# Mutating a nanobody against CHCHD7

A methionine on a helix of coiled-coil-helix-coiled-coil-helix domain-containing protein 7 (CHCHD7) marks this site: all three binding loops (CDRs) of the starting nanobody touch it.

Target: MKNTDAARMNPCLKEQEQTYKCFHKNNFDKEACQLHIENYKSCKSFWNFVKSERMRKGIRPALPPVEEREQIKQEYMSRFSTS

Starting nanobody: EVQLVESGGGLVQPGGSLRLSCAASGRTSDILLMAWYRQAPGKGRELVAGILINGGTYYADSVKGRFTISRDNAKNTLYLQMNSLRPEDTAVYYCVAMAFLLGYSGYSSDDDNEYWGQGTLVTVSS

Here is the predicted structure of the unmutated complex.
Amino acid sequence: MKNTDAARMNPCLKEQEQTYKCFHKNNFDKEACQLHIENYKSCKSFWNFVKSERMRKGIRPALPPVEEREQIKQEYMSRFSTS
Amino acid sequence: EVQLVESGGGLVQPGGSLRLSCAASGRTSDILLMAWYRQAPGKGRELVAGILINGGTYYADSVKGRFTISRDNAKNTLYLQMNSLRPEDTAVYYCVAMAFLLGYSGYSSDDDNEYWGQGTLVTVSS
């Protein structure tokens, strides 16, 4: 079974889409879309932190499956926010 | 759903200081960043400062060195310390939070992931 769902591979797909929507509505004005850009970058940072921690501990797959992401977010968010 | 309530605005003389607070409640565990925007009379909204959940900060050039953003994660409260205030800092200041949009089954394609407070007025005048 091949998994080609973009959400399975990109945990920040919706944040990326919201940024793109903002650019489309605002003639690609970066200042108008600054908050969305920072939110997308934050999301990427968080999941990169999660992947790094899981790789360090030998946990596979490094990017959690979609079904686990809510629990993993709650588990790792405090560590991400305090480090 | 996240609710944001600002406080601490008021009238201050040029060169003075104010500290704004923003109390967050509701589903605050989803928040990745918080920010302060401001809107002066007759102008568009301007991002003033932001803070990421991991502590990274951003400041508009117009406030660098004068304003400090901070967050108390235990209290779910965002702060903006404003020093050396100038008349051009007069505006309504808004607290803003941005959250995760998780999973396809939990997402609405039309929902925003941003939450805004009602604003607090800061007036800098002699």
């Amino acid at each position: 079974m091949k998994n080609t769902d973009a959400a399975r591979m990109n945990p920040c797909l919706k944040e990326q889409e919201q940024t793109y929507k903002c650019f489309h509505k605002n003639n690609f004005d970066k200042e108008a879309c600054q908050l969305h850009i920072e939110n997308y970058k934050s999301c990427k940072s968080f999941w990169n932190f999660v992947k790094s921690e899981r790789m360090r501990k030998g946990i596979r797959p490094a990017l959690p499956p979609v079904e686990e992401r809510e629990q993993i977010k709650q588990e790792y968010m405090s560590r991400f926010s305090t480090s | 759903e996240v609710q944001l309530v600002e406080s601490g605005g008021g009238l201050v003389q040029p060169g003075g200081s104010l500290r704004l607070s923003c109390a967050a409640s509701g589903r605050t565990s989803d928040i990745l960043l918080m920010a302060w925007y401001r809107q002066a009379p007759g102008k568009g909204r301007e991002l003033v400062a932001g803070i990421l959940i991991n502590g990274g900060t951003y400041y508009a050039d117009s406030v660098k060195g004068r304003f400090t953003i901070s967050r108390d994660n235990a209290k779910n409260t965002l702060y903006l310390q404003m020093n050396s205030l100038r008349p051009e800092d007069t505006a309504v200041y808004y607290c803003v939070a941005m959250a995760f949009l998780l999973g396809y089954s939990g997402y609405s394609s039309d929902d925003d992931n941003e939450y805004w407070g009602q604003g607090t007025l800061v007036t800098v005048s002699s």

All structures and outcomes here are computed predictions, untested by experiment. Numbering is sequential along each chain. Every mutation is made in the parent, the best nanobody so far, which only an improved variant replaces.

1. Phe100 in CDR3 nestles against target Cys43, Phe46, Lys73 and Met77. What is the predicted effect of Phe100→Tyr on binding? Negative. The variant cannot be placed reliably on the target. The added hydroxyl probably suits this mostly nonpolar pocket poorly.

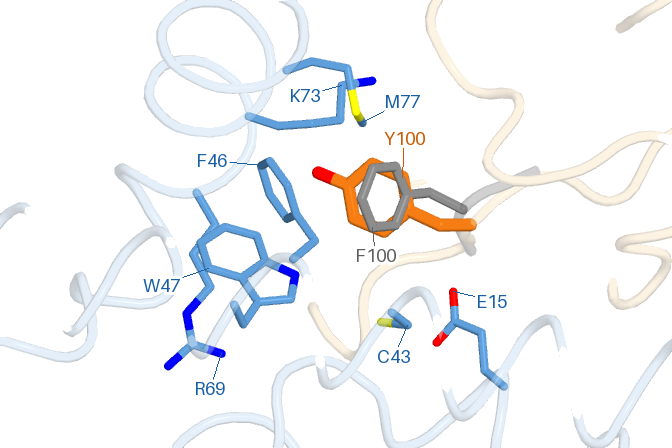
Phe100→Tyr, with the old side chain gray, the new one orange and target residues, including Cys43, Phe46 and Met77, blue. Only one of the repeated predictions is pictured each time, with dashes for its possible hydrogen bonds; the text counts only contacts that most of the models share.

2. Should Phe100→Glu, in the same pocket, bind more tightly or more loosely than the parent? More loosely, by prediction. No dependable complex emerges, plausibly because burying a carboxylate is costly even with target Lys73 nearby.

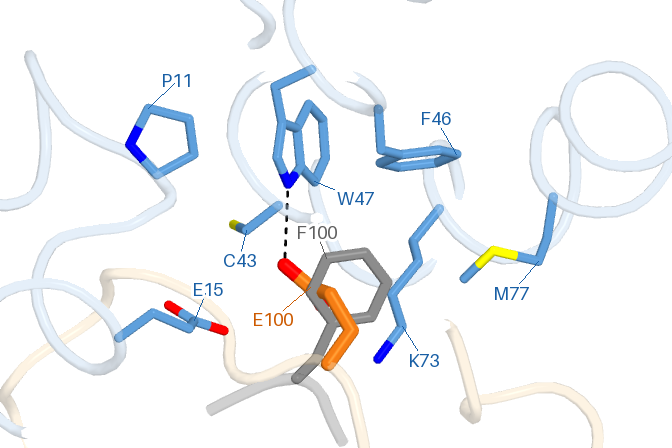
Phe100→Glu among target Cys43, Phe46, Lys73 and Met77.

3. Asp111 in CDR3 only grazes target Gln18. Could Asp111→Ser weaken the interaction? Unlikely; predicted binding stays similar. Serine makes no lasting contact, and binder Leu101 loses its packing on Gln18 at no apparent cost.

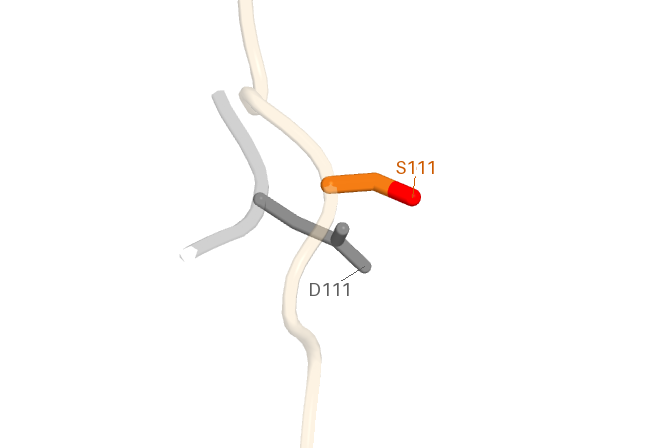
Asp111→Ser, with no target residue close enough to draw.

4. Ser29 in CDR1 brushes target Met77. Does predicted binding drop with Ser29→Ala? No, it holds steady. Alanine touches Met77 just as lightly, suggesting that the hydroxyl is dispensable. Elsewhere, binder Tyr58 meets target Glu38.

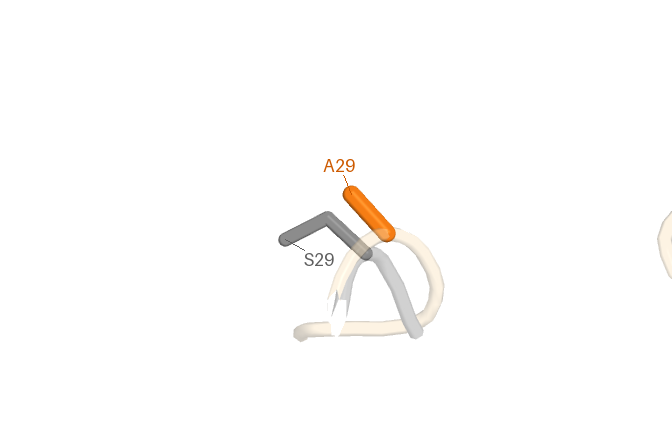
Ser29→Ala, with no target residue within drawing range.

5. Met98 in CDR3 lies against target Leu35, His36 and Asn39. Does Met98→Leu damage binding? It does; predicted binding suffers. The nanobody's placement becomes uncertain. Leucine is also hydrophobic, so its shorter, branched shape is the likely problem.

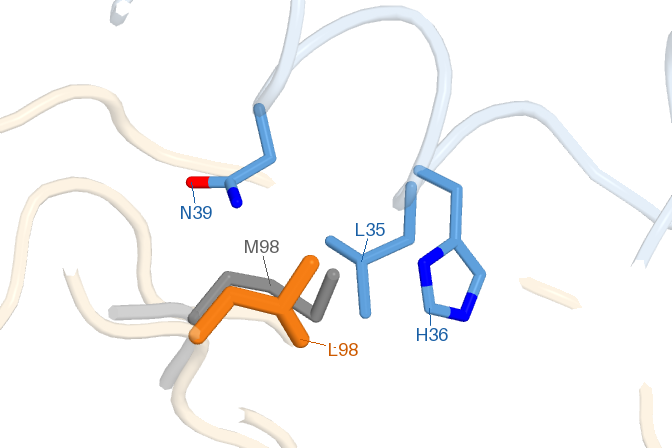
Met98→Leu beside target Leu35, His36 and Asn39.

6. How does Met98→Gln, facing those same residues, affect affinity? Computed affinity decreases, and no reliable arrangement is found. Glutamine has roughly methionine's reach, but its polar amide probably packs less well against target Leu35.

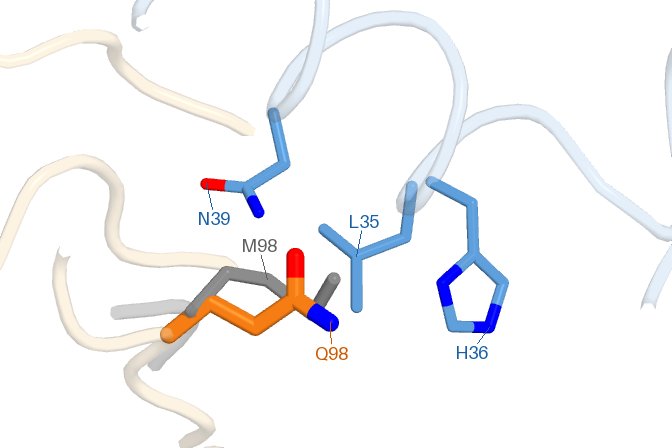
Met98→Gln beside target Leu35, His36 and Asn39.

7. Asn113 in CDR3 lightly touches target Gln18 and Asn39. What is the predicted effect of Asn113→Ser? Neutral. Serine skims both, along with target His36, while binder Ile53 loses its packing on target Met77. Such glancing contacts seem to count for little.

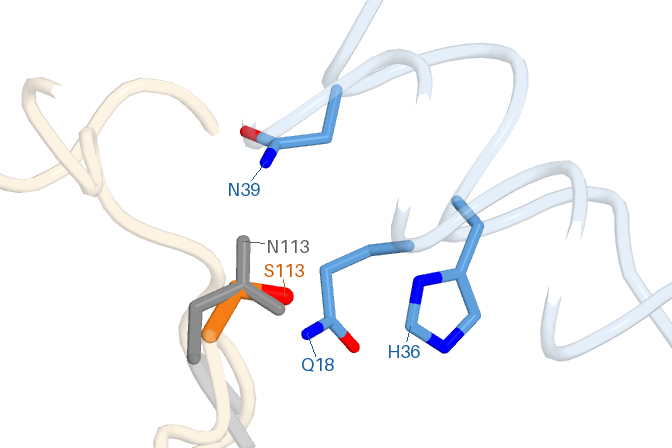
Asn113→Ser near target Gln18, His36 and Asn39.

8. The binder's Ala35, in CDR1, just reaches the target's Leu35. Is Ala35→Tyr expected to bind more tightly or more loosely than the parent? Far more loosely. The complex loses any dependable geometry, probably because there is no room for a ring where a methyl group sat.

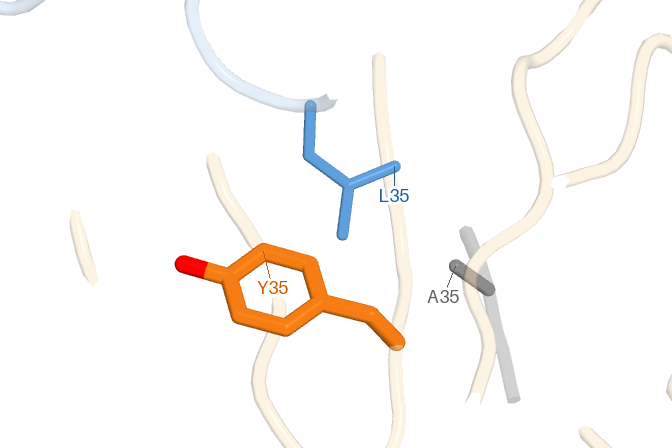
Binder Ala35→Tyr next to target Leu35.

9. Could Ser29→Tyr, where serine brushes target Met77, weaken the interaction? Unlikely; it is predicted to stay similar. The ring rests on target Gln74, while binder Tyr58 and Tyr104 pick up target Glu38 and Val66, respectively. There appears to be room here, but extra contacts need not bring a gain.

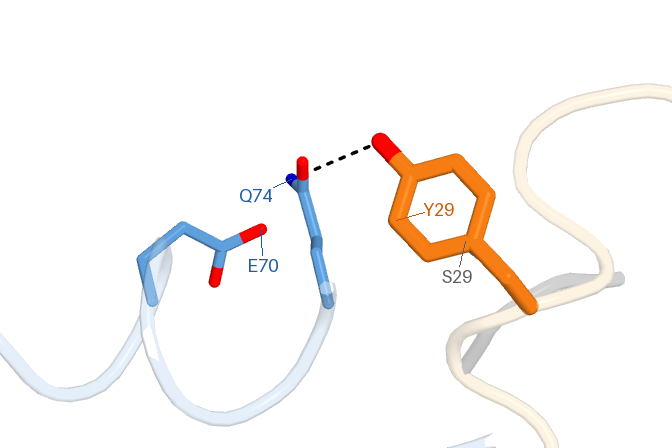
Ser29→Tyr near target Glu70 and Gln74.

10. Does predicted binding drop with Ser29→Asp, at that same spot beside target Met77? Yes, it drops steeply. No trustworthy placement remains to explain why. Since alanine and tyrosine are tolerated, charge is the suspect: neighbouring binder Asp30 already sits close to target Glu70, and another acid could add repulsion.

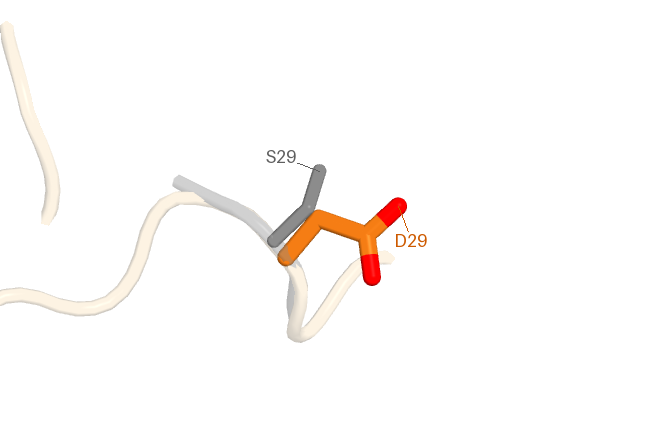
Ser29→Asp, with no target residue near enough to show.

11. Does Met98→Tyr, at the contact with target Leu35, His36 and Asn39, damage binding? It does; predicted binding suffers badly, and the nanobody finds no convincing position. Together with leucine and glutamine, this suggests a spot that needs a slender, flexible, nonpolar side chain.

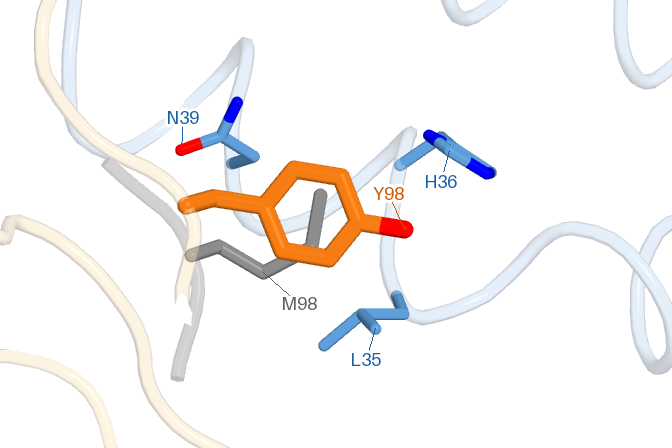
Met98→Tyr beside target Leu35, His36 and Asn39.

12. Tyr58 in CDR2 has no consistent target contact in the parent. How does Tyr58→Phe affect affinity? Predicted affinity increases, and this variant becomes the parent. Phe58 lies against target Gln34 and Glu38, and binder Asp111 gains a salt bridge to target Lys14. Without its hydroxyl, the ring may settle more easily on the aliphatic parts of those helical side chains.

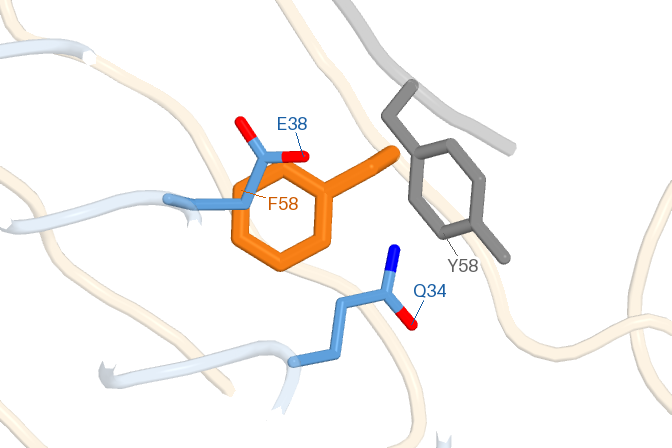
Tyr58→Phe beside target Gln34 and Glu38.

13. Tyr107 in CDR3 makes no steady contact with the target. What is the predicted effect of Tyr107→His? Neutral. Histidine is equally unengaged. Binder Phe58 loses target Gln34 and binder Asp111 loses its salt bridge, so neither contact seems essential.

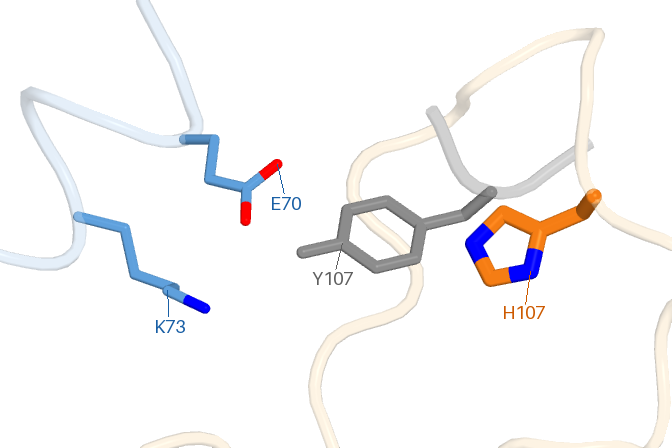
Tyr107→His with target Glu70 and Lys73.

14. Asn54 in CDR2 leans on target Phe80. Is Asn54→Arg expected to bind more tightly or more loosely than the parent? More tightly, and it is carried forward with Phe58. Arginine keeps that packing and hydrogen-bonds to target Ser45 and Ser83 and to the backbone of Phe80 and Ser83. Binder Leu32 also packs against target Met77. Arginine's length probably brings its donor groups to oxygens that asparagine cannot reach.

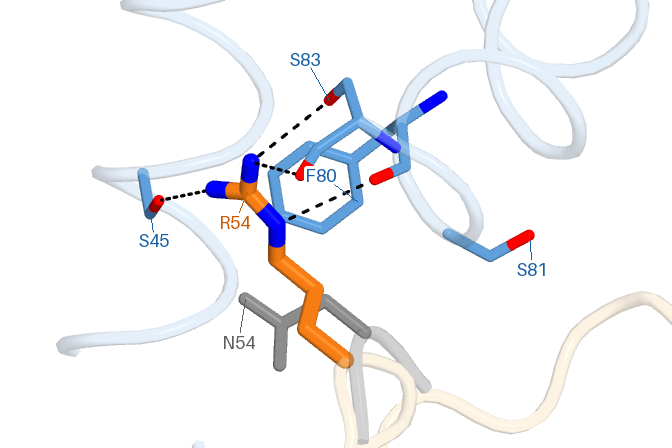
Asn54→Arg among target Ser45, Phe80, Ser81 and Ser83.

15. In this parent, Tyr107 grazes target Lys14. Could Tyr107→Phe weaken the interaction? Unlikely; modelled binding stays similar. Like histidine, phenylalanine finds no lasting partner, which suggests a peripheral position.

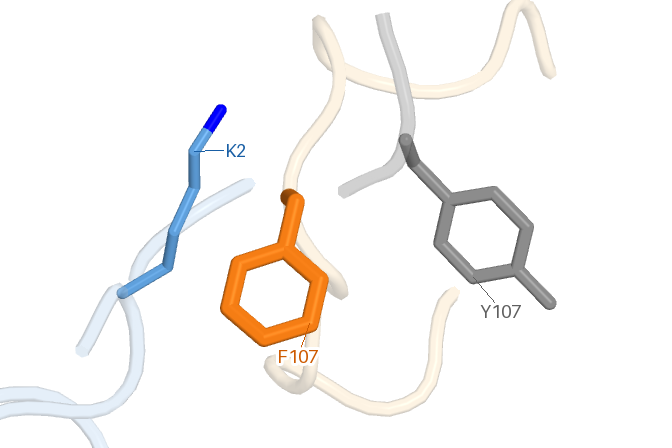
Tyr107→Phe near target Lys2, with the old binder laid onto the new pose.

16. Leu101 in CDR3 rests on target Lys14 and Glu15, and its backbone hydrogen-bonds to Glu15. Does predicted binding drop with Leu101→Tyr? No, it holds steady. Tyrosine keeps only the Lys14 packing. The contacts do not explain why the losses are tolerated.

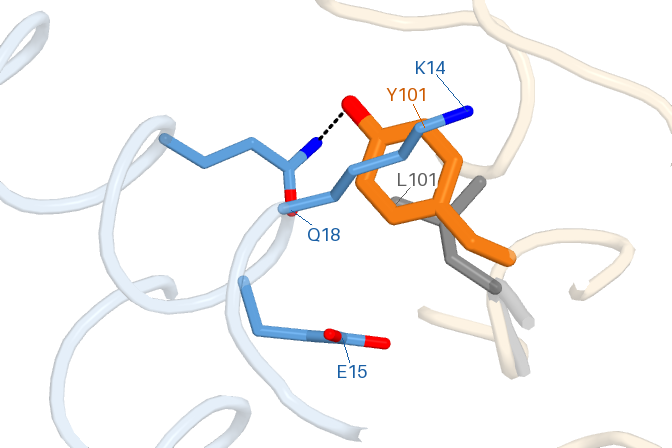
Leu101→Tyr beside target Lys14, Glu15 and Gln18.

17. Phe100 now touches target Cys43, Phe46, Trp47, Lys73 and Met77. Does Phe100→Leu damage binding? It doesn't; predicted binding improves, and the variant becomes the parent. Leucine keeps all these partners except Trp47, while binder Arg54 loses its bond to the backbone of target Phe80. Contacts alone do not account for the gain; a smaller side chain that remains nonpolar may fit more comfortably.

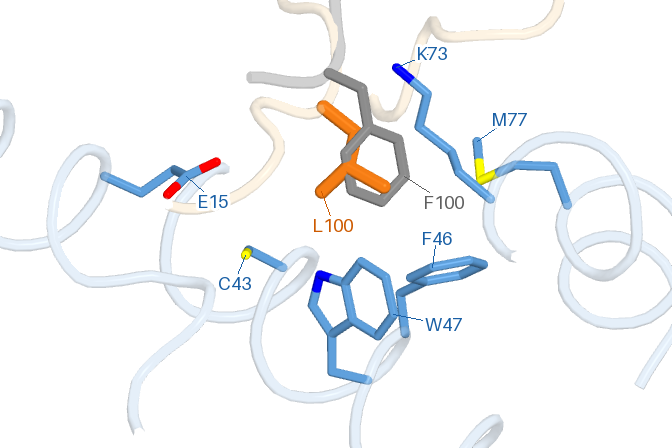
Phe100→Leu among target Cys43, Phe46, Trp47, Lys73 and Met77.

18. Glu114 in CDR3 hydrogen-bonds to target His36. How does Glu114→Asp affect affinity? Predicted affinity decreases. Aspartate scarcely reaches His36, which binder Met98 now packs against. At target Gln18, binder Asp111 gains a backbone hydrogen bond, and binder Asn113 trades its hydrogen bond for packing. The charge is unchanged, so the shorter reach is the likely cause.

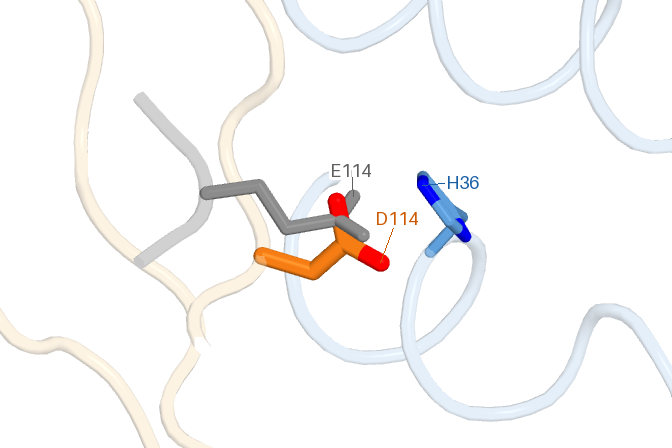
Glu114→Asp next to target His36.

The best design carries Asn54→Arg/Tyr58→Phe/Phe100→Leu and is predicted to bind far better than the starting nanobody.

Final nanobody: EVQLVESGGGLVQPGGSLRLSCAASGRTSDILLMAWYRQAPGKGRELVAGILIRGGTFYADSVKGRFTISRDNAKNTLYLQMNSLRPEDTAVYYCVAMALLLGYSGYSSDDDNEYWGQGTLVTVSS

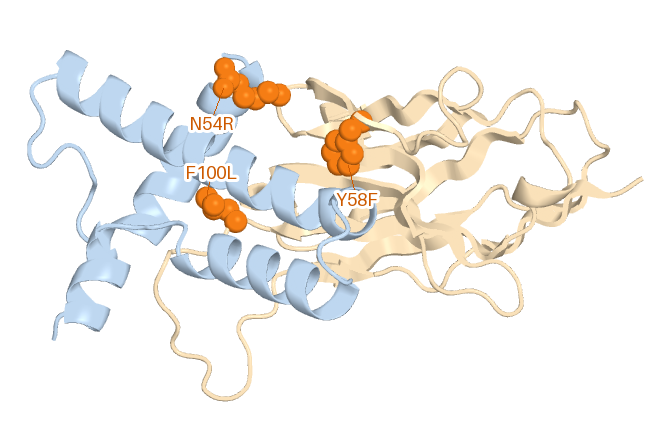
The final complex, with the target pale blue, the binder pale orange and Arg54, Phe58 and Leu100 as orange spheres.

The predictions favor a nonpolar core with long polar side chains around it. Binder position 100 needs a hydrophobic residue for the target pocket of Cys43, Phe46, Lys73 and Met77, with leucine preferred to phenylalanine. Near target Leu35, the binder does best with flexible methionine at 98 and small alanine at 35. Phenylalanine at 58 suits target Gln34 and Glu38, arginine at 54 reaches target Phe80 and Ser83, and glutamate at 114 spans the gap to target His36.

The changes to avoid in the binder are tyrosine or glutamate at 100, leucine, glutamine or especially tyrosine at 98, tyrosine at 35, and aspartate at 29 or 114. The uncharged replacements at 29, and those tried at 101, 107, 111 and 113, leave predicted binding about the same.